The surface that the nanobody covered on its target, a phage protein from Pseudomonadota, was formed by two helical stretches and neighbouring loops, with hydrophobic side chains set among many acidic ones. Every structure and outcome described here was computed, and none was measured.

Target sequence: MHKDNENIELTGEEALSVLSEINYLLISLRDIARYYHHSQNESDMVNNEIEYCKETTGFIDRNKITHRLAHIRMIITEKFNIELGDDDMDDIEREMEKIKYWEKPGD

Starting nanobody: QLQLVESGGGLVQAGGSLRLSCTASGSILGMGWFRQGPGKEREFVAYIRLISGNTYYADSVKGRFTISRDNAKNTLYLQMNSLKSEDTAVYYCAAINLYNIDRKVWGKGTRVTVSS

Co-folded model of the target and the binder:
Amino acid sequence: MHKDNENIELTGEEALSVLSEINYLLISLRDIARYYHHSQNESDMVNNEIEYCKETTGFIDRNKITHRLAHIRMIITEKFNIELGDDDMDDIEREMEKIKYWEKPGD
Amino acid sequence: QLQLVESGGGLVQAGGSLRLSCTASGSILGMGWFRQGPGKEREFVAYIRLISGNTYYADSVKGRFTISRDNAKNTLYLQMNSLKSEDTAVYYCAAINLYNIDRKVWGKGTRVTVSS
Repeated sequence: MHKDNENIELTGEEALSVLSEINYLLISLRDIARYYHHSQNESDMVNNEIEYCKETTGFIDRNKITHRLAHIRMIITEKFNIELGDDDMDDIEREMEKIKYWEKPGD
Repeated sequence: QLQLVESGGGLVQAGGSLRLSCTASGSILGMGWFRQGPGKEREFVAYIRLISGNTYYADSVKGRFTISRDNAKNTLYLQMNSLKSEDTAVYYCAAINLYNIDRKVWGKGTRVTVSS
């Protein structure tokens, strides 16, 4: 870890912006799940699950959730020093290499 | 796909000046310059943060090198003054892709040779 990256600083406004976006996403997804999974299915569990999936994917697309997440990431990424370690990587690159992303089915 | 094109390297006498350019073909979050001297590992030279505009320099180049950016042209510059033989290296432009931060995108490099 580069010493400049042991502590990074956000302004209060930057931190509140990040918190607001995270909270919007968390509560919205929680409330969608609660709505479609709270009621006891009397006769139509398949329709509730179909509507949950439709509402969840629709929420993600309509509200451009990936663009919101990219903005949060930009705010944080801008705070890091990008000097290379002995492995020819900066601290962000070293951590991102550890992530296992979704892979398309097949191959 | 983000691509970087560097230019401006060459042979210059000690005490002279050169200006390096790097043009990006895509969306970037930040850009900087790195260099690799003979028999050495690649090292940081300078970078500029896009949001704040703040600039950062390696101690070895402070006061001699100036990094700047033309946002309209997606072009990064490195003005190198008071060049020393120790500045001889291949200079690399690097950028952080706006949409994928996992690895910097690197240019092919431009050679700077400082003769005494």

Residues are numbered sequentially along each chain, with no antibody scheme. Each step made one or two swaps in the template, the best design up to that point, and was compared with it.

Following L29K and L50K in step 1, the binder was predicted to bind far less tightly. Its L29 had rested against target M74 and T77, while its L50 had made no steady contact. The variant could not be placed with confidence. A lysine probably suited the methionine patch poorly, but this step did not separate the two swaps.

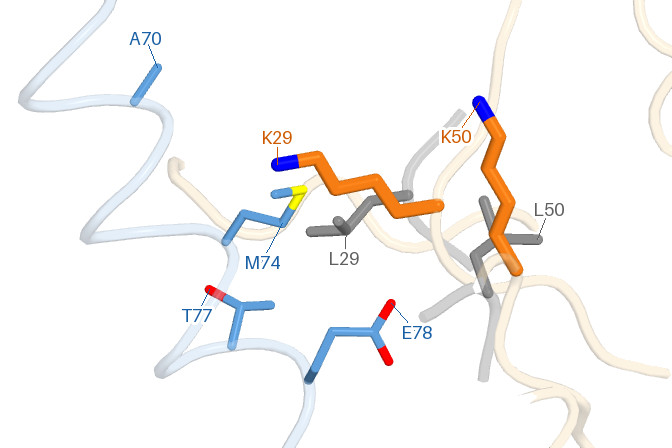
L29K and L50K are laid onto the template's pose near target M74, T77 and E78, with old side chains gray, new ones orange and target residues blue. Here and below, any dashes link polar atoms that lie close in one sampled model; the discussion ignores those that don't recur across predictions.

In step 2, K104V appeared highly detrimental to modelled binding. Binder K104 had lain against target I82, formed salt bridges with D90 and E93, and hydrogen-bonded to E93 through its backbone. No reliable pose emerged with valine, which presumably lacked both the reach and the charge to engage that acidic pair.

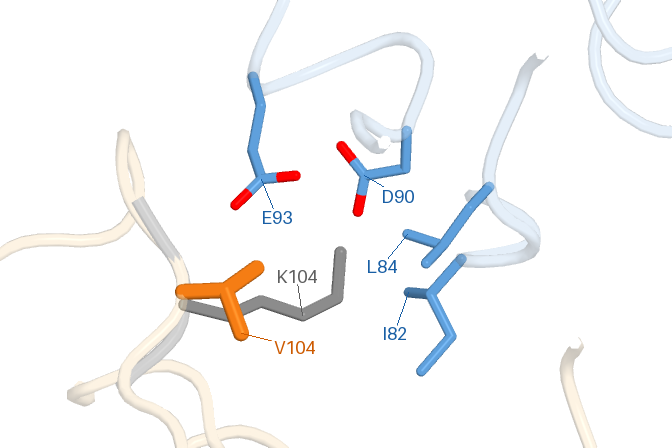
K104V is overlaid on the template's pose beside target I82, L84, D90 and E93.

Step 3 combined R103K with K104V, and the predicted effect was strongly unfavorable. Binder R103 had formed a salt bridge with target E97, next to those made by K104. The new complex was too uncertain to interpret, and since K104V had done comparable damage alone, little could be learned about R103K.

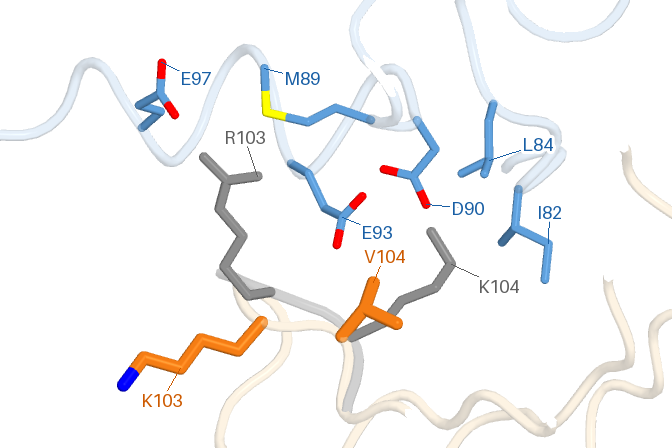
R103K and K104V are laid onto the template's pose near target D90, E93 and E97.

As for Y47T in step 4, computed binding was essentially unaffected. Tyrosine and threonine both touched target I82, suggesting that this contact did not need an aromatic ring. The starting design remained the template.

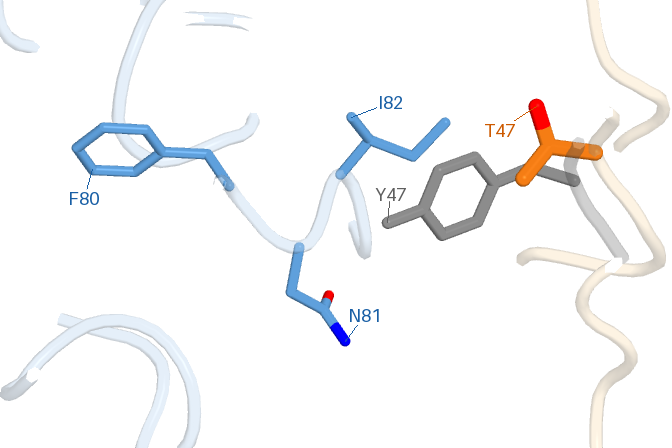
Y47T is shown with target F80, N81 and I82.

The L29P and Y99K variant of step 5 was expected to associate far less readily than the template. Binder L29 had covered target M74 and T77, whereas Y99 had only grazed target R73. The variant had no dependable pose. Proline may have distorted the binder's loop, though the lysine could also have contributed.

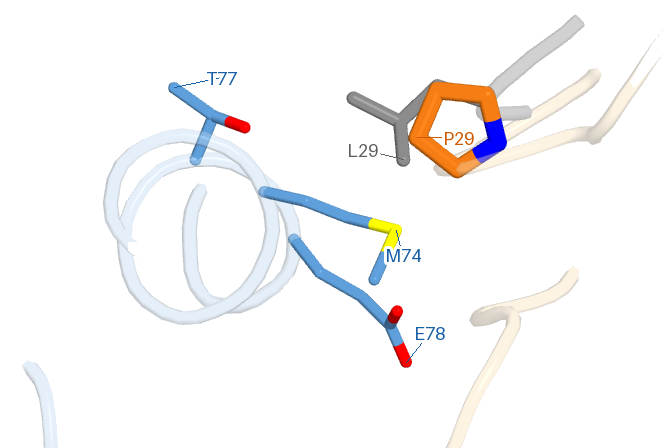
L29P is shown beside target M74, T77 and E78.

Following R49Y and L98Q in step 6, the binder was predicted to bind more tightly. Its R49 had hydrogen-bonded to the backbone of target E78; the tyrosine bonded instead to the backbones of T77 and F80, while still leaning on E78. Binder Q98 kept the backbone hydrogen bond to target R73 but lost the leucine's contact with M74, and binder I51 came away from target E78. The tyrosine's bonds were a plausible source of the gain, but neither swap was tested alone. Both entered the template.

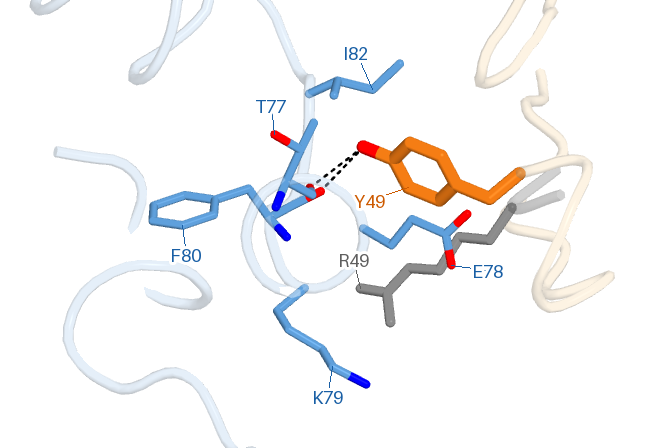
R49Y is shown among target T77, E78, F80 and I82.

In step 7, K104N appeared severely detrimental to predicted binding. The lysine had bridged target D90 and E93, and with asparagine no credible placement was found. Since a polar replacement fared as poorly as valine, the site probably called for a long, positively charged side chain.

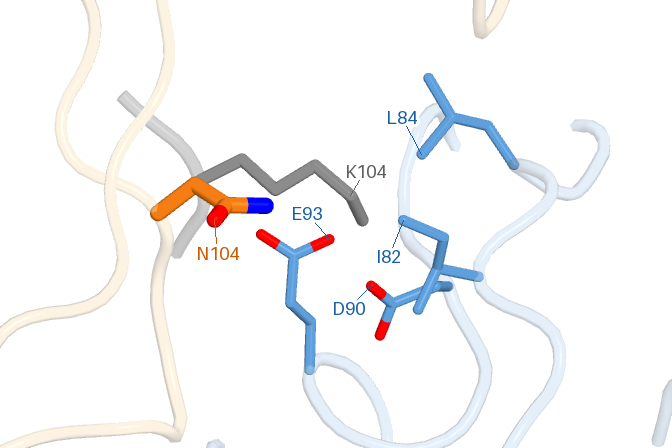
K104N is shown with target I82, L84, D90 and E93.

Step 8 made the swap Q98Y, and the computed effect was favorable. The backbone hydrogen bond to target R73 persisted, and the tyrosine added packing against target A70 and M74. Its broad ring seemed to cover this face of the helix better than glutamine had. Y98 was carried forward.

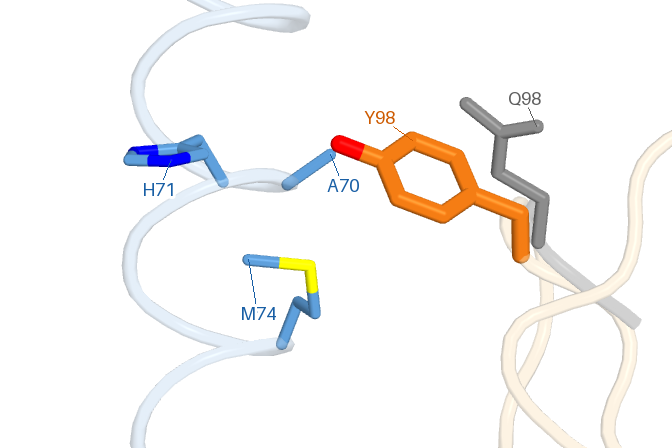
Q98Y is shown beside target A70, H71 and M74.

With R103I in step 9, modelled binding suffered greatly. In the template, the arginine had stretched along target M89 and E93 and paired with E97; isoleucine held no steady contact. Binder D102 also stopped packing against target Y101, while binder Y56 gained a contact with target N81. Losing the arginine's charge and reach was the likeliest cause.

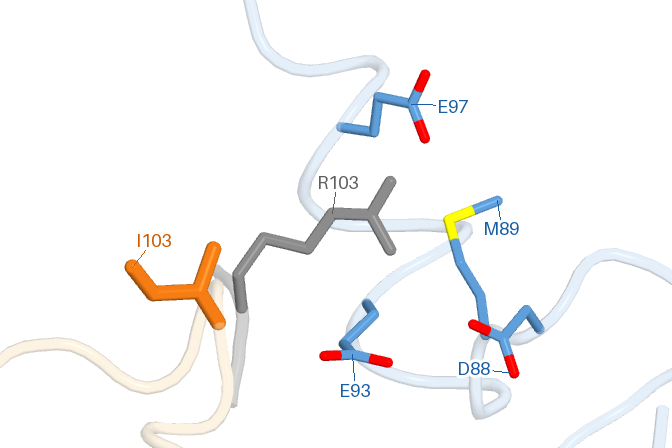
R103I is shown with target D88, M89, E93 and E97.

The L50N and R103V variant of step 10 was expected to associate much less readily. Binder L50 had merely brushed target E78, whereas R103 had supplied the salt bridge to target E97. No pose could be trusted, but the resemblance to step 9 cast suspicion on the valine without isolating it.

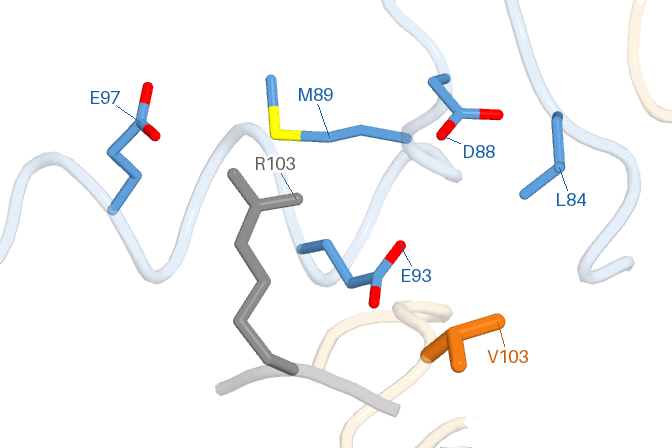
R103V is overlaid on the template's pose near target M89, E93 and E97.

Following R103K in step 11, the binder was predicted to bind about as tightly as the template. Lysine gave up the packing against target M89 and E93 but preserved the salt bridge with E97, which suggested that charge mattered most here. The template kept its arginine.

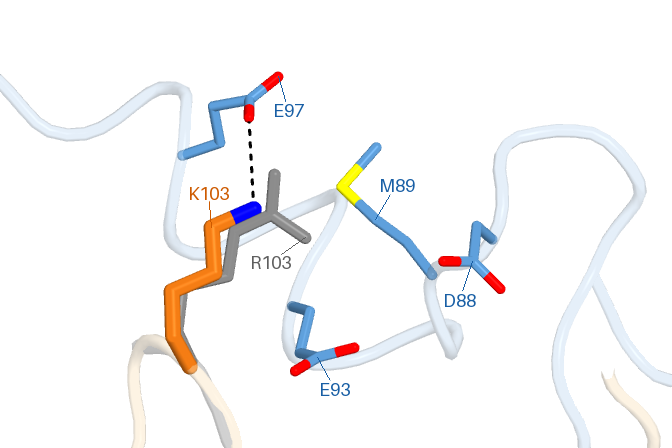
R103K is shown beside target D88, M89, E93 and E97.

In step 12, L50R with I101F appeared very detrimental to computed binding. Binder position 50 still only skimmed target E78. Binder I101 had sat against target R73 and M96, whereas phenylalanine met R73, T77 and I92 and left M96. The larger ring may have fitted poorly between the helices, but the contacts did not settle which swap was responsible.

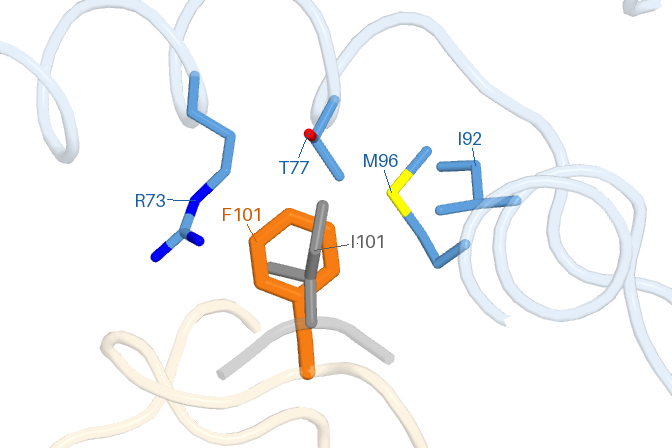
I101F is shown among target R73, T77, I92 and M96.

Step 13 paired L29I with N97D, and the predicted effect was favorable. Binder I29 touched target M74 and T77 as leucine had, and neither side chain at binder position 97 held a steady contact. Binder I96 newly packed against target T77, perhaps through a small shift of its loop; otherwise the contacts explained little. Both swaps joined the template, and neither could be credited alone.

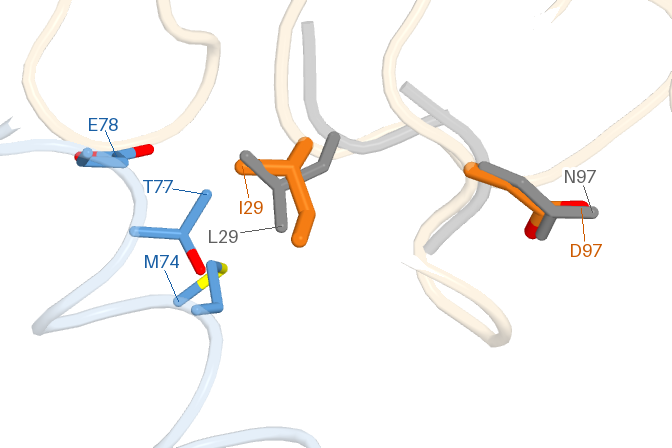
L29I and N97D are shown with target M74, T77 and E78.

When it came to Y98L and K104V in step 14, modelled binding suffered heavily. Binder Y98 had covered target A70 and M74 and hydrogen-bonded to the backbone of H71, while K104 had held target D90 and E93. The variant found no convincing pose. K104V had been damaging alone, so any added cost of Y98L remained unknown.

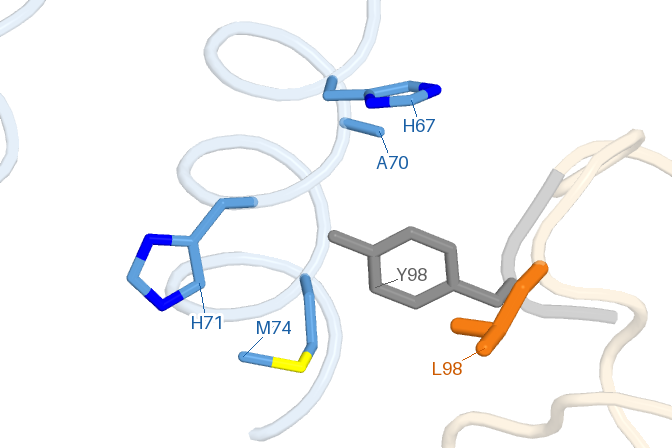
Y98L is laid onto the template's pose beside target H67, A70, H71 and M74.

The L50K variant of step 15 was expected to associate about as readily as the template. Lysine, like leucine, hardly reached target E78, and binder R42 lost its contact with target L84 at no evident cost. The swap was not kept. Its neutrality pointed to L29K as the trouble in step 1, although the template had since changed.

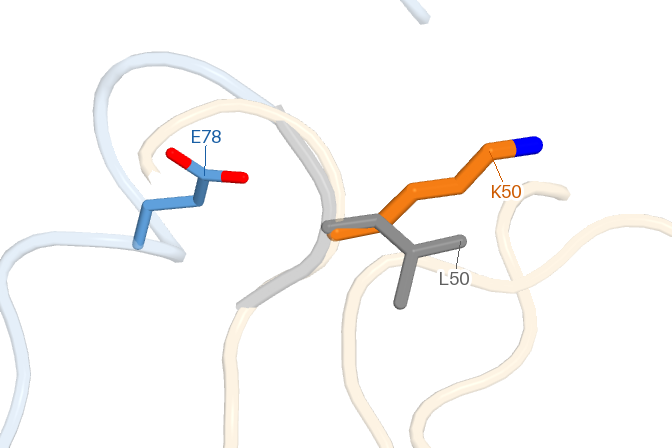
L50K is shown next to target E78.

Following R103I in step 16, now on the template carrying I29 and D97, the binder was predicted to bind far less tightly. The arginine's salt bridge with target E97 and packing along M89 and E93 gave way to a faint touch on E93, in keeping with step 9.

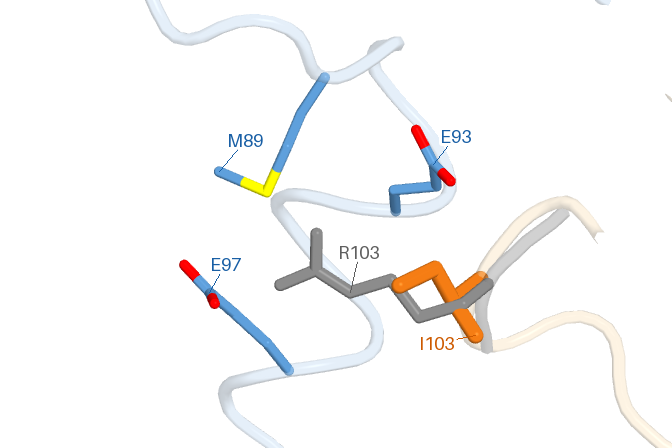
R103I is shown near target M89, E93 and E97.

The best design overall came from step 13. It carried L29I, R49Y, N97D and L98Y, had a confidently modelled interface, and was predicted to bind far better than the starting nanobody.

Final sequence: QLQLVESGGGLVQAGGSLRLSCTASGSIIGMGWFRQGPGKEREFVAYIYLISGNTYYADSVKGRFTISRDNAKNTLYLQMNSLKSEDTAVYYCAAIDYYNIDRKVWGKGTRVTVSS

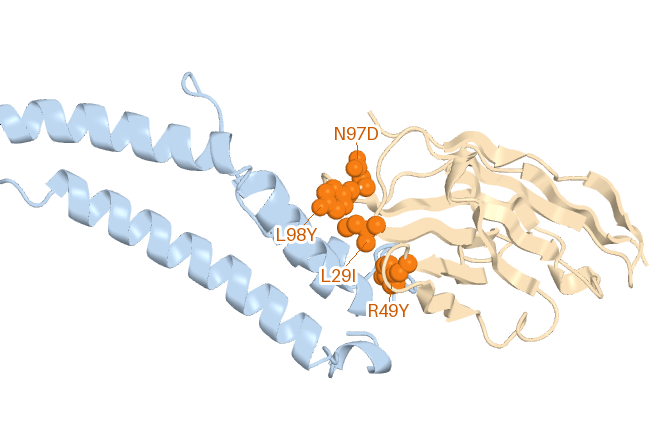
The whole final complex is shown with the target pale blue, the binder pale orange and the side chains that differ from the start as orange spheres.

The predictions favored long, positive side chains facing the target's acids: lysine at binder position 104 for target D90 and E93, and arginine or lysine at 103 for target E97. They also favored tyrosine at binder position 98, over target A70 and M74. Binder Y49, bonded to the target backbone at T77 and F80, and binder I29, against target M74 and T77, were supported only through paired swaps, as was binder D97. The binder's F34, F44 and W106 covered the target loop from I82 to L84 but were never varied, while its position 47 tolerated threonine and 50 tolerated lysine. The clearest thing to avoid, by these predictions, was a shorter, uncharged residue at binder position 103 or 104. Lysine or proline at binder position 29, and I101F together with L50R, also looked unfavorable, on the weaker evidence of double swaps.